Scientist: The target is glycerol-3-phosphate phosphatase: MAEAEAGGDEARCVRLSAERAKLLLAEVDTLLFDCDGVLWRGETAVPGAPETLRALRARGKRLGFITNNSSKTRTAYAEKLRRLGFGGPVGPEAGLEVFGTAYCSALYLRQRLAGVPDPKAYVLGSPALAAELEAVGVTSVGVGPDVLHGDGPSDWLAVPLEPDVRAVVVGFDPHFSYMKLTKAVRYLQQPDCLLVGTNMDNRLPLENGRFIAGTGCLVRAVEMAAQRQADIIGKPSRFIFDCVSQEYGINPERTVMVGDRLDTDILLGSTCSLKTILTLTGVSSLEDVKSNQESDCMFKKKMVPDFYVDSIADLLPALQG

The starting binder is: MSPADRAELEELEAMQRQAEENRRRAREQGGGANERDVLTPEERDIKQRMYRFMMRHIAAADR

Backbone model:
Amino acid sequence: MAEAEAGGDEARCVRLSAERAKLLLAEVDTLLFDCDGVLWRGETAVPGAPETLRALRARGKRLGFITNNSSKTRTAYAEKLRRLGFGGPVGPEAGLEVFGTAYCSALYLRQRLAGVPDPKAYVLGSPALAAELEAVGVTSVGVGPDVLHGDGPSDWLAVPLEPDVRAVVVGFDPHFSYMKLTKAVRYLQQPDCLLVGTNMDNRLPLENGRFIAGTGCLVRAVEMAAQRQADIIGKPSRFIFDCVSQEYGINPERTVMVGDRLDTDILLGSTCSLKTILTLTGVSSLEDVKSNQESDCMFKKKMVPDFYVDSIADLLPALQG
Amino acid sequence: MSPADRAELEELEAMQRQAEENRRRAREQGGGANERDVLTPEERDIKQRMYRFMMRHIAAADR
């Protein structure tokens, strides 16, 4: 036992051949996927990925989609999945496979604010985040631009706040502003006002090595000014997996996480005792895996996947035999 | 990792194991019927503390 594990560096992060994929798929009933960099890039499906997921569904595998993106509702993601050919439920069951941080933040707040009449949240985020909160009975205020009011601190502190706000929720917000930061801090002076961040990604990667600031920058700004720590919903925080596990009844030993990022997807999968597959169609590379394998940090060693594929489509041969 | 950090990790792991065992026992007695919204505030706090502990050590290793 210990000898087999001690030989482990070459036994970890192995290419998932068709033969190994057949063995793995015989032992799992649930596959959890990140979306961007795994299934698609922008509006373009990764070649062969739709066919692969449809084949997994035909084999009776249960699929789930876990994303740190707070900019779409479950329904909007379900529509994208179907439009790009990945299949999935239609009608009132559309979206049940999707666990985005907008939805999971809403679940968190519903739970934390249970018993509070007419609960309200101040939202630094997208309309999708507000829509998910409204759908679970949490009133949202603050979405959209909020420009500076008045000519100094006295004026800024006099701006009326919505009464009875019990949470500040920070997601991706291209309308982030000094005024919103100021209001968030004012709400957070009440100790029972929660601070929730949808995720801590510092950068949102774009094409050709470009990037924009990620939600983590906004969460950190609020934390710094309010001197509070946010509860974090998205990967690698375990809460987003708990949402999946509660709705699906997950057996971790029969579940695999497929992702493109070591520090979110693979780390979450490892810390939740899932099998892990890194796909090379997105952010992380095999060089990144080697760096983590060589680290003395125990948590970086958990960023080493069990398997890798060049593309999720590499599973397809195992599904056609 | 410092002795204080090791102690904190061991405390968090013990709290997490106890919470999971309590949940498993409750499911066995209640039949799992009340599945939605099952995490207690303490269980959520333990998970957020573990997340923060993990992220601190990853950041330290990057330096």

Colleague: All structures and effects on binding discussed here are computed predictions, not laboratory measurements.

Scientist: Binder M54, in helix 3, rests against target P236, L267 and F299. True or false: with M54L, the binder no longer binds as well as the starting design.

Colleague: True, it is predicted to bind far less well, and the template, our best design so far, is unchanged. The mutant has no reliable placement on the target, so contacts cannot explain the loss. Perhaps branched leucine fits badly where flexible methionine can adapt.

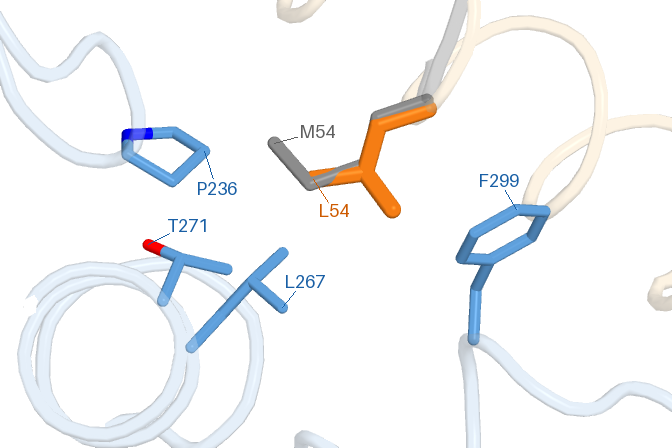
M54L is shown with the old side chain gray, the new one orange, and target P236, L267, T271 and F299 blue. Here and below, any dashes link polar atoms that lie close in one sampled model; the text counts only contacts that most of the models share.

Scientist: In helix 3, binder P41 has no consistent contact, while K47 forms a salt bridge with target D242 and lies against the similarly charged R238. Which direction does affinity move with P41Q/K47N?

Colleague: Upward, in the prediction, and this mutant becomes the template. Q41 meets target R112, and N47 keeps R238 but gives up D242. Elsewhere, binder R44 reaches target F239, binder Q48 hydrogen-bonds to target S237, and binder M54 leaves target P236. Relief of charge repulsion could help, as could the new R112 contact, but neither substitution can take sole credit.

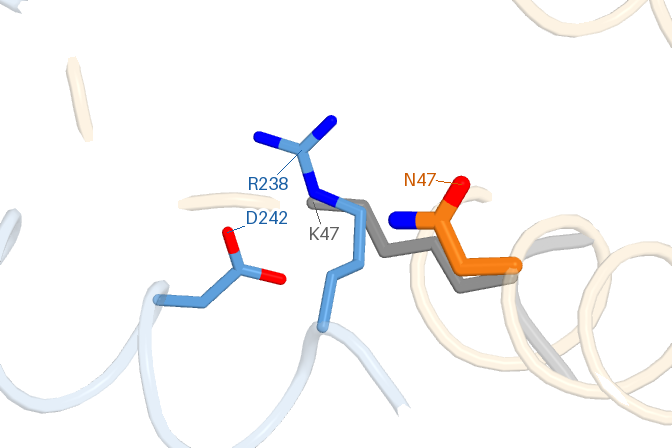
K47N is shown with target R238 and D242.

Scientist: Binder L9, in helix 1, touches target M298. Is L9F likely to gain or lose affinity?

Colleague: Likely neither; predicted affinity holds, so L9 stays. The ring reaches both M298 and F299 on the target, and binder R36 meets target Q246, but the extra contact apparently adds little.

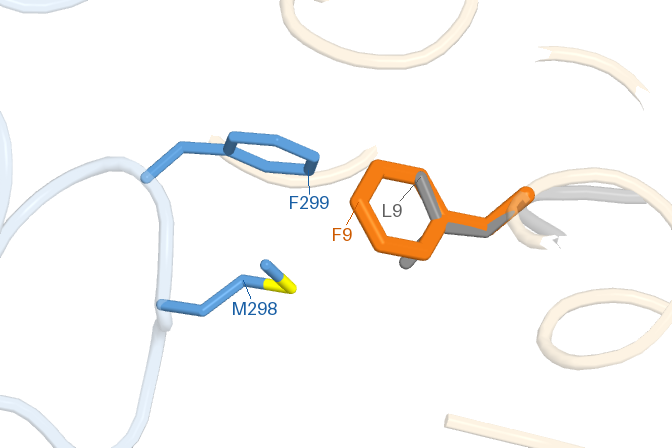
L9F is shown with target M298 and F299.

Scientist: Binder Q41 lies against target R112. Does Q41R render the binder less effective?

Colleague: No, it is modelled as about equally effective, and the template stands. R41 finds no lasting partner, perhaps because two arginines repel. The binder's F239 contact through R44 and its S237 hydrogen bond disappear, while its loop residues D37 and V38 pick up target Q111, F239 and D242, possibly compensating.

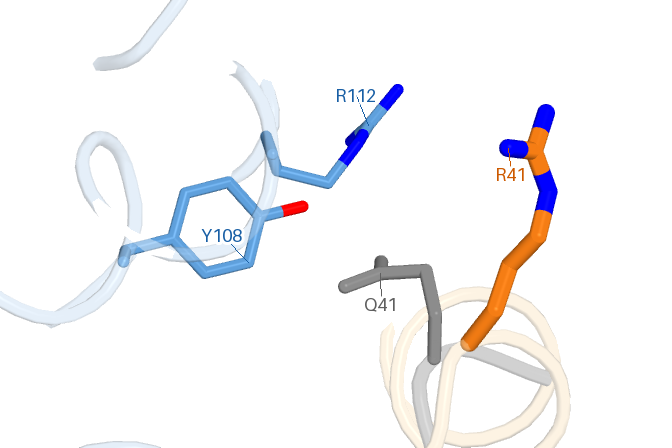
Q41R is shown with target Y108 and R112.

Scientist: Binder D45, in helix 3, only grazes target R112. If D45Q were built, would it beat the template?

Colleague: Probably not; they are predicted to be even, so D45 remains. Q45 has no regular contact, while binder L39 meets target F239 and binder R44 settles against the positive R112. The aspartate's charge seems to contribute little.

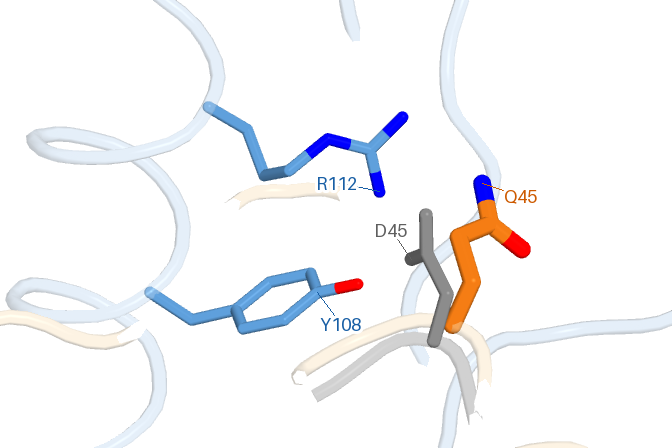
D45Q is shown with target Y108 and R112.

Scientist: In the present template, binder M54 touches target F299. True or false: M54Q weakens binding.

Colleague: False; it is expected to bind about as well, and we keep methionine. Q54 still touches F299. Glutamine is polar but resembles methionine in length and flexibility, so shape may matter more than hydrophobicity here, although leucine is compared on a different template.

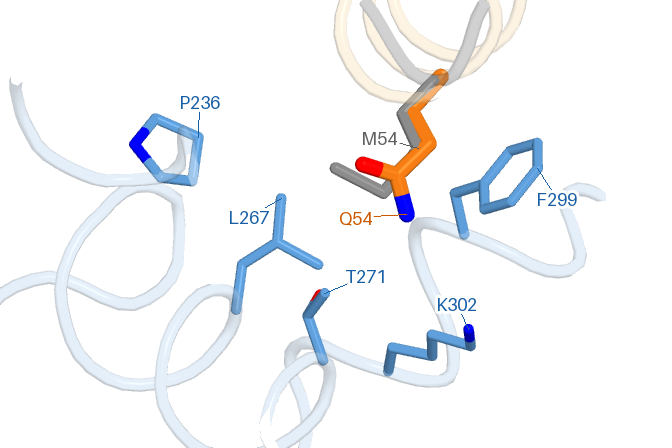
M54Q is shown with target P236, L267, T271, F299 and K302.

Scientist: Back at binder Q41, beside target R112, which way does Q41M move affinity?

Colleague: Nowhere much, by prediction, and Q41 stays. Methionine contacts target Q111 and R112. The backbone of binder L39 hydrogen-bonds to Q111, binder R52 pairs with target D231, and binder M54 regains target P236, but the S237 hydrogen bond goes. The trade appears even.

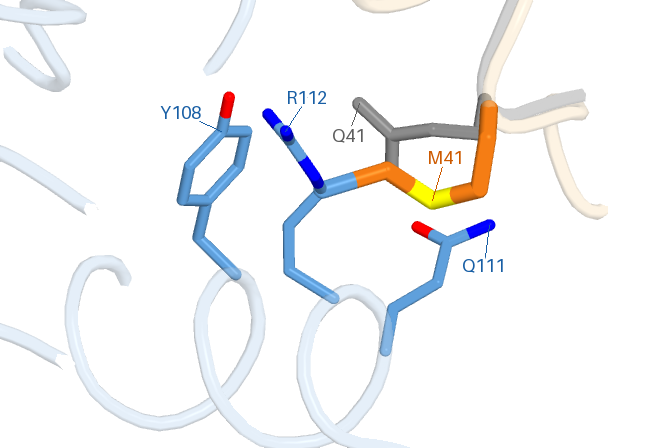
Q41M is shown with target Y108, Q111 and R112.

Scientist: Binder Q41 touches target R112, and D62, near the end of helix 3, forms a salt bridge with target K300. Should Q41F/D62N gain or lose affinity?

Colleague: It is predicted to lose affinity, so neither substitution is kept. F41 touches Q111 instead of R112, and N62 makes only a hydrogen bond to K300. Binder A61 loses K300, although binder R52 pairs with target D231. The lost attraction to K300 is a plausible cause, but the bulky ring could also be responsible.

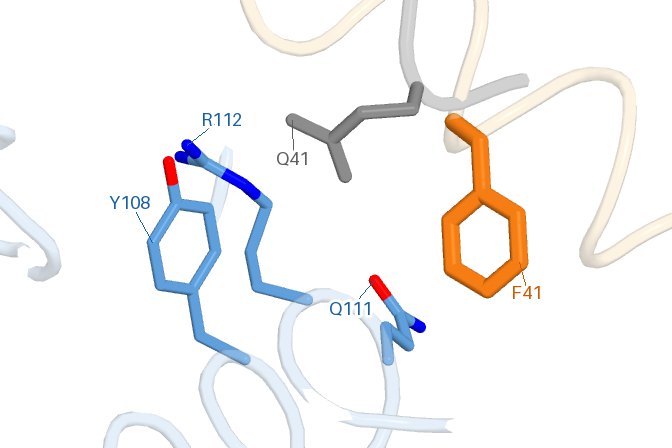
Q41F is shown with target Y108, Q111 and R112.

Scientist: Does Q41V, shortening that binder side chain next to target R112, make binding less effective?

Colleague: No, computed binding is about the same, and the template stands. Valine still touches R112, and the salt bridge from binder R52 to target D231 appears again. With arginine, methionine and valine all tolerated, position 41 seems undemanding.

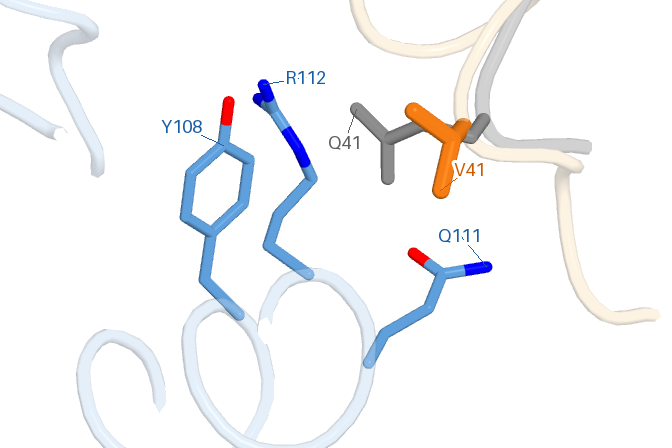
Q41V is shown with target Y108, Q111 and R112.

Scientist: Binder V38, in the loop before helix 3, just brushes target Q246. Would V38H beat the template?

Colleague: Probably not; the prediction has them level, so valine stays. Histidine lies against Q246 and hydrogen-bonds to it, and binder R52 again pairs with target D231. A new hydrogen bond may merely replace one to water.

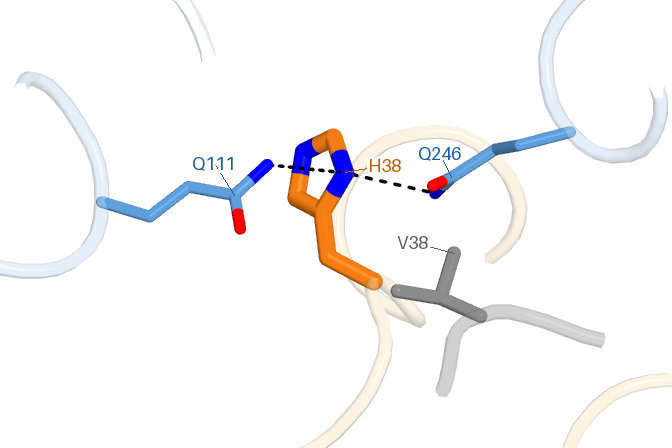
V38H is shown with target Q111 and Q246.

Scientist: Binder R52, in helix 3, forms a salt bridge with target E223, touches Q229 and hydrogen-bonds to the backbone of A230. True or false: R52Y binds less well.

Colleague: False; it is predicted to bind about as well, and R52 is retained. Tyrosine hydrogen-bonds to E223, preserves the Q229 and A230 contacts, and adds target I232. Reach and hydrogen bonding may be enough here without a charge.

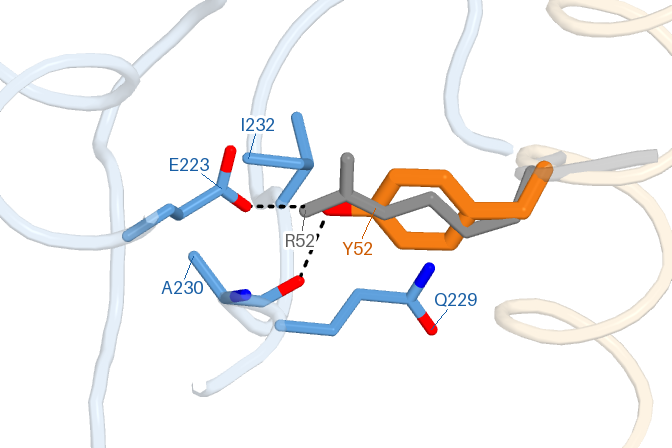
R52Y is shown with target E223, Q229, A230 and I232.

Scientist: Binder H57, in helix 3, sits against target F299. Where does affinity go with H57I?

Colleague: Predicted affinity rises, making this the template. I57 also sits against F299, while binder M54 recovers target P236 and binder A61 leaves target K300. The partner is unchanged, so my inference is that a wholly nonpolar side chain suits that aromatic ring better.

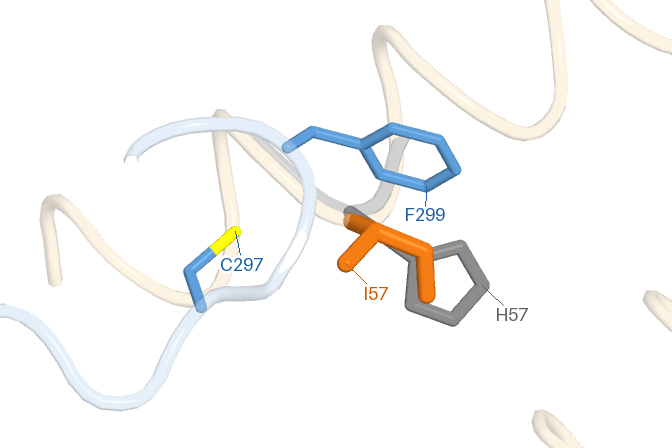
H57I is shown with target C297 and F299.

Scientist: Its neighbor on the binder, I58, contacts target F299 and M303. Is I58E likely to gain or lose affinity?

Colleague: It is predicted to lose a great deal, so I58 stays. Glutamate keeps M303, loses F299 and comes close to the negative target D263; binder M54 also loses target P236. Charge repulsion and lost hydrophobic contact probably compound each other.

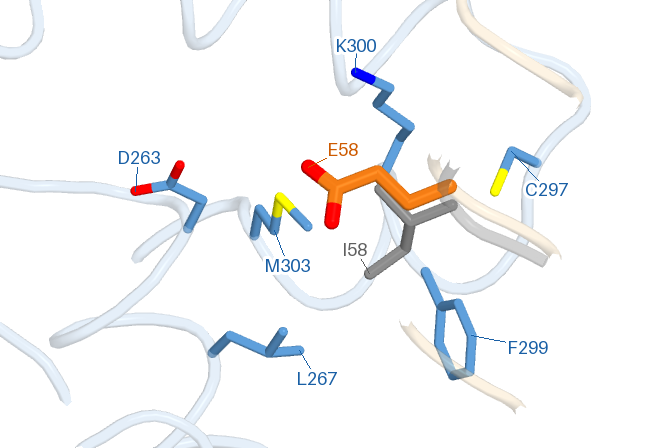
I58E is shown with target D263, L267, C297, F299, K300 and M303.

Scientist: Binder R44, in helix 3, lies against target Y108 and F239 and hydrogen-bonds to Q111. Does R44F make the binder less effective?

Colleague: No, it is predicted to be more effective, and becomes the template. F44 keeps Y108 and F239 and adds target D231, without the Q111 hydrogen bond. The backbones of binder E35 and D37 hydrogen-bond to target Q246, binder V38 shifts from Q246 to target L107, and binder M54 leaves target P236. A ring probably suits these aromatic neighbors, and it removes a positive charge near target R112.

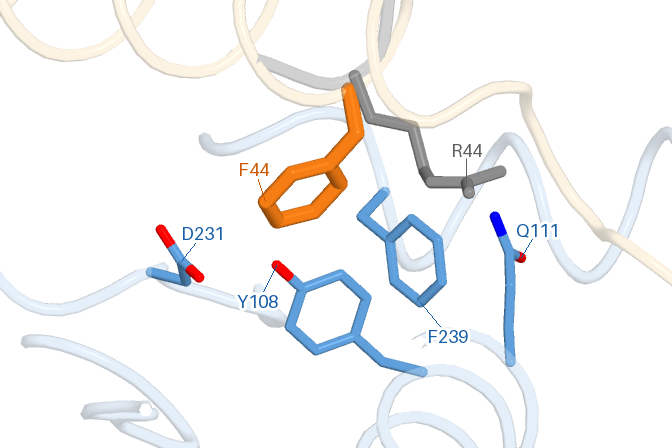
R44F is shown with target Y108, Q111, D231 and F239.

Scientist: Which design is best overall?

Colleague: P41Q/R44F/K47N/H57I, which has a confidently modelled interface and is predicted to bind far better than the start: MSPADRAELEELEAMQRQAEENRRRAREQGGGANERDVLTQEEFDINQRMYRFMMRIIAAADR

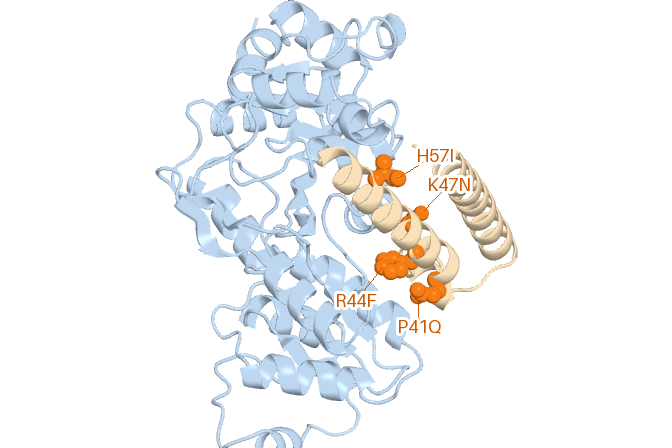
The final complex is shown with the target pale blue, the binder pale orange, and side chains that differ from the start as orange spheres.

Scientist: What does this target want from a binder?

Colleague: The predictions favor nonpolar contact at two patches, both reached from helix 3. Target Y108 and F239 prefer phenylalanine to arginine at binder position 44. Target F299 and M303 are served by isoleucines at 57 and 58, with a flexible methionine or glutamine at 54. Between the patches, binder Q48 and Y51 lie on the target loop residues around I232 and S237, though neither is varied here.

Neutral N47 beside target R238 and acidic D62 beside target K300 look worth keeping, but the evidence for each comes from a double mutant. Binder positions 9, 38, 41, 45 and 52 tolerate the single substitutions tried, without predicted gain. The predictions argue most strongly against leucine at 54 and against a negative charge at 58, near target D263.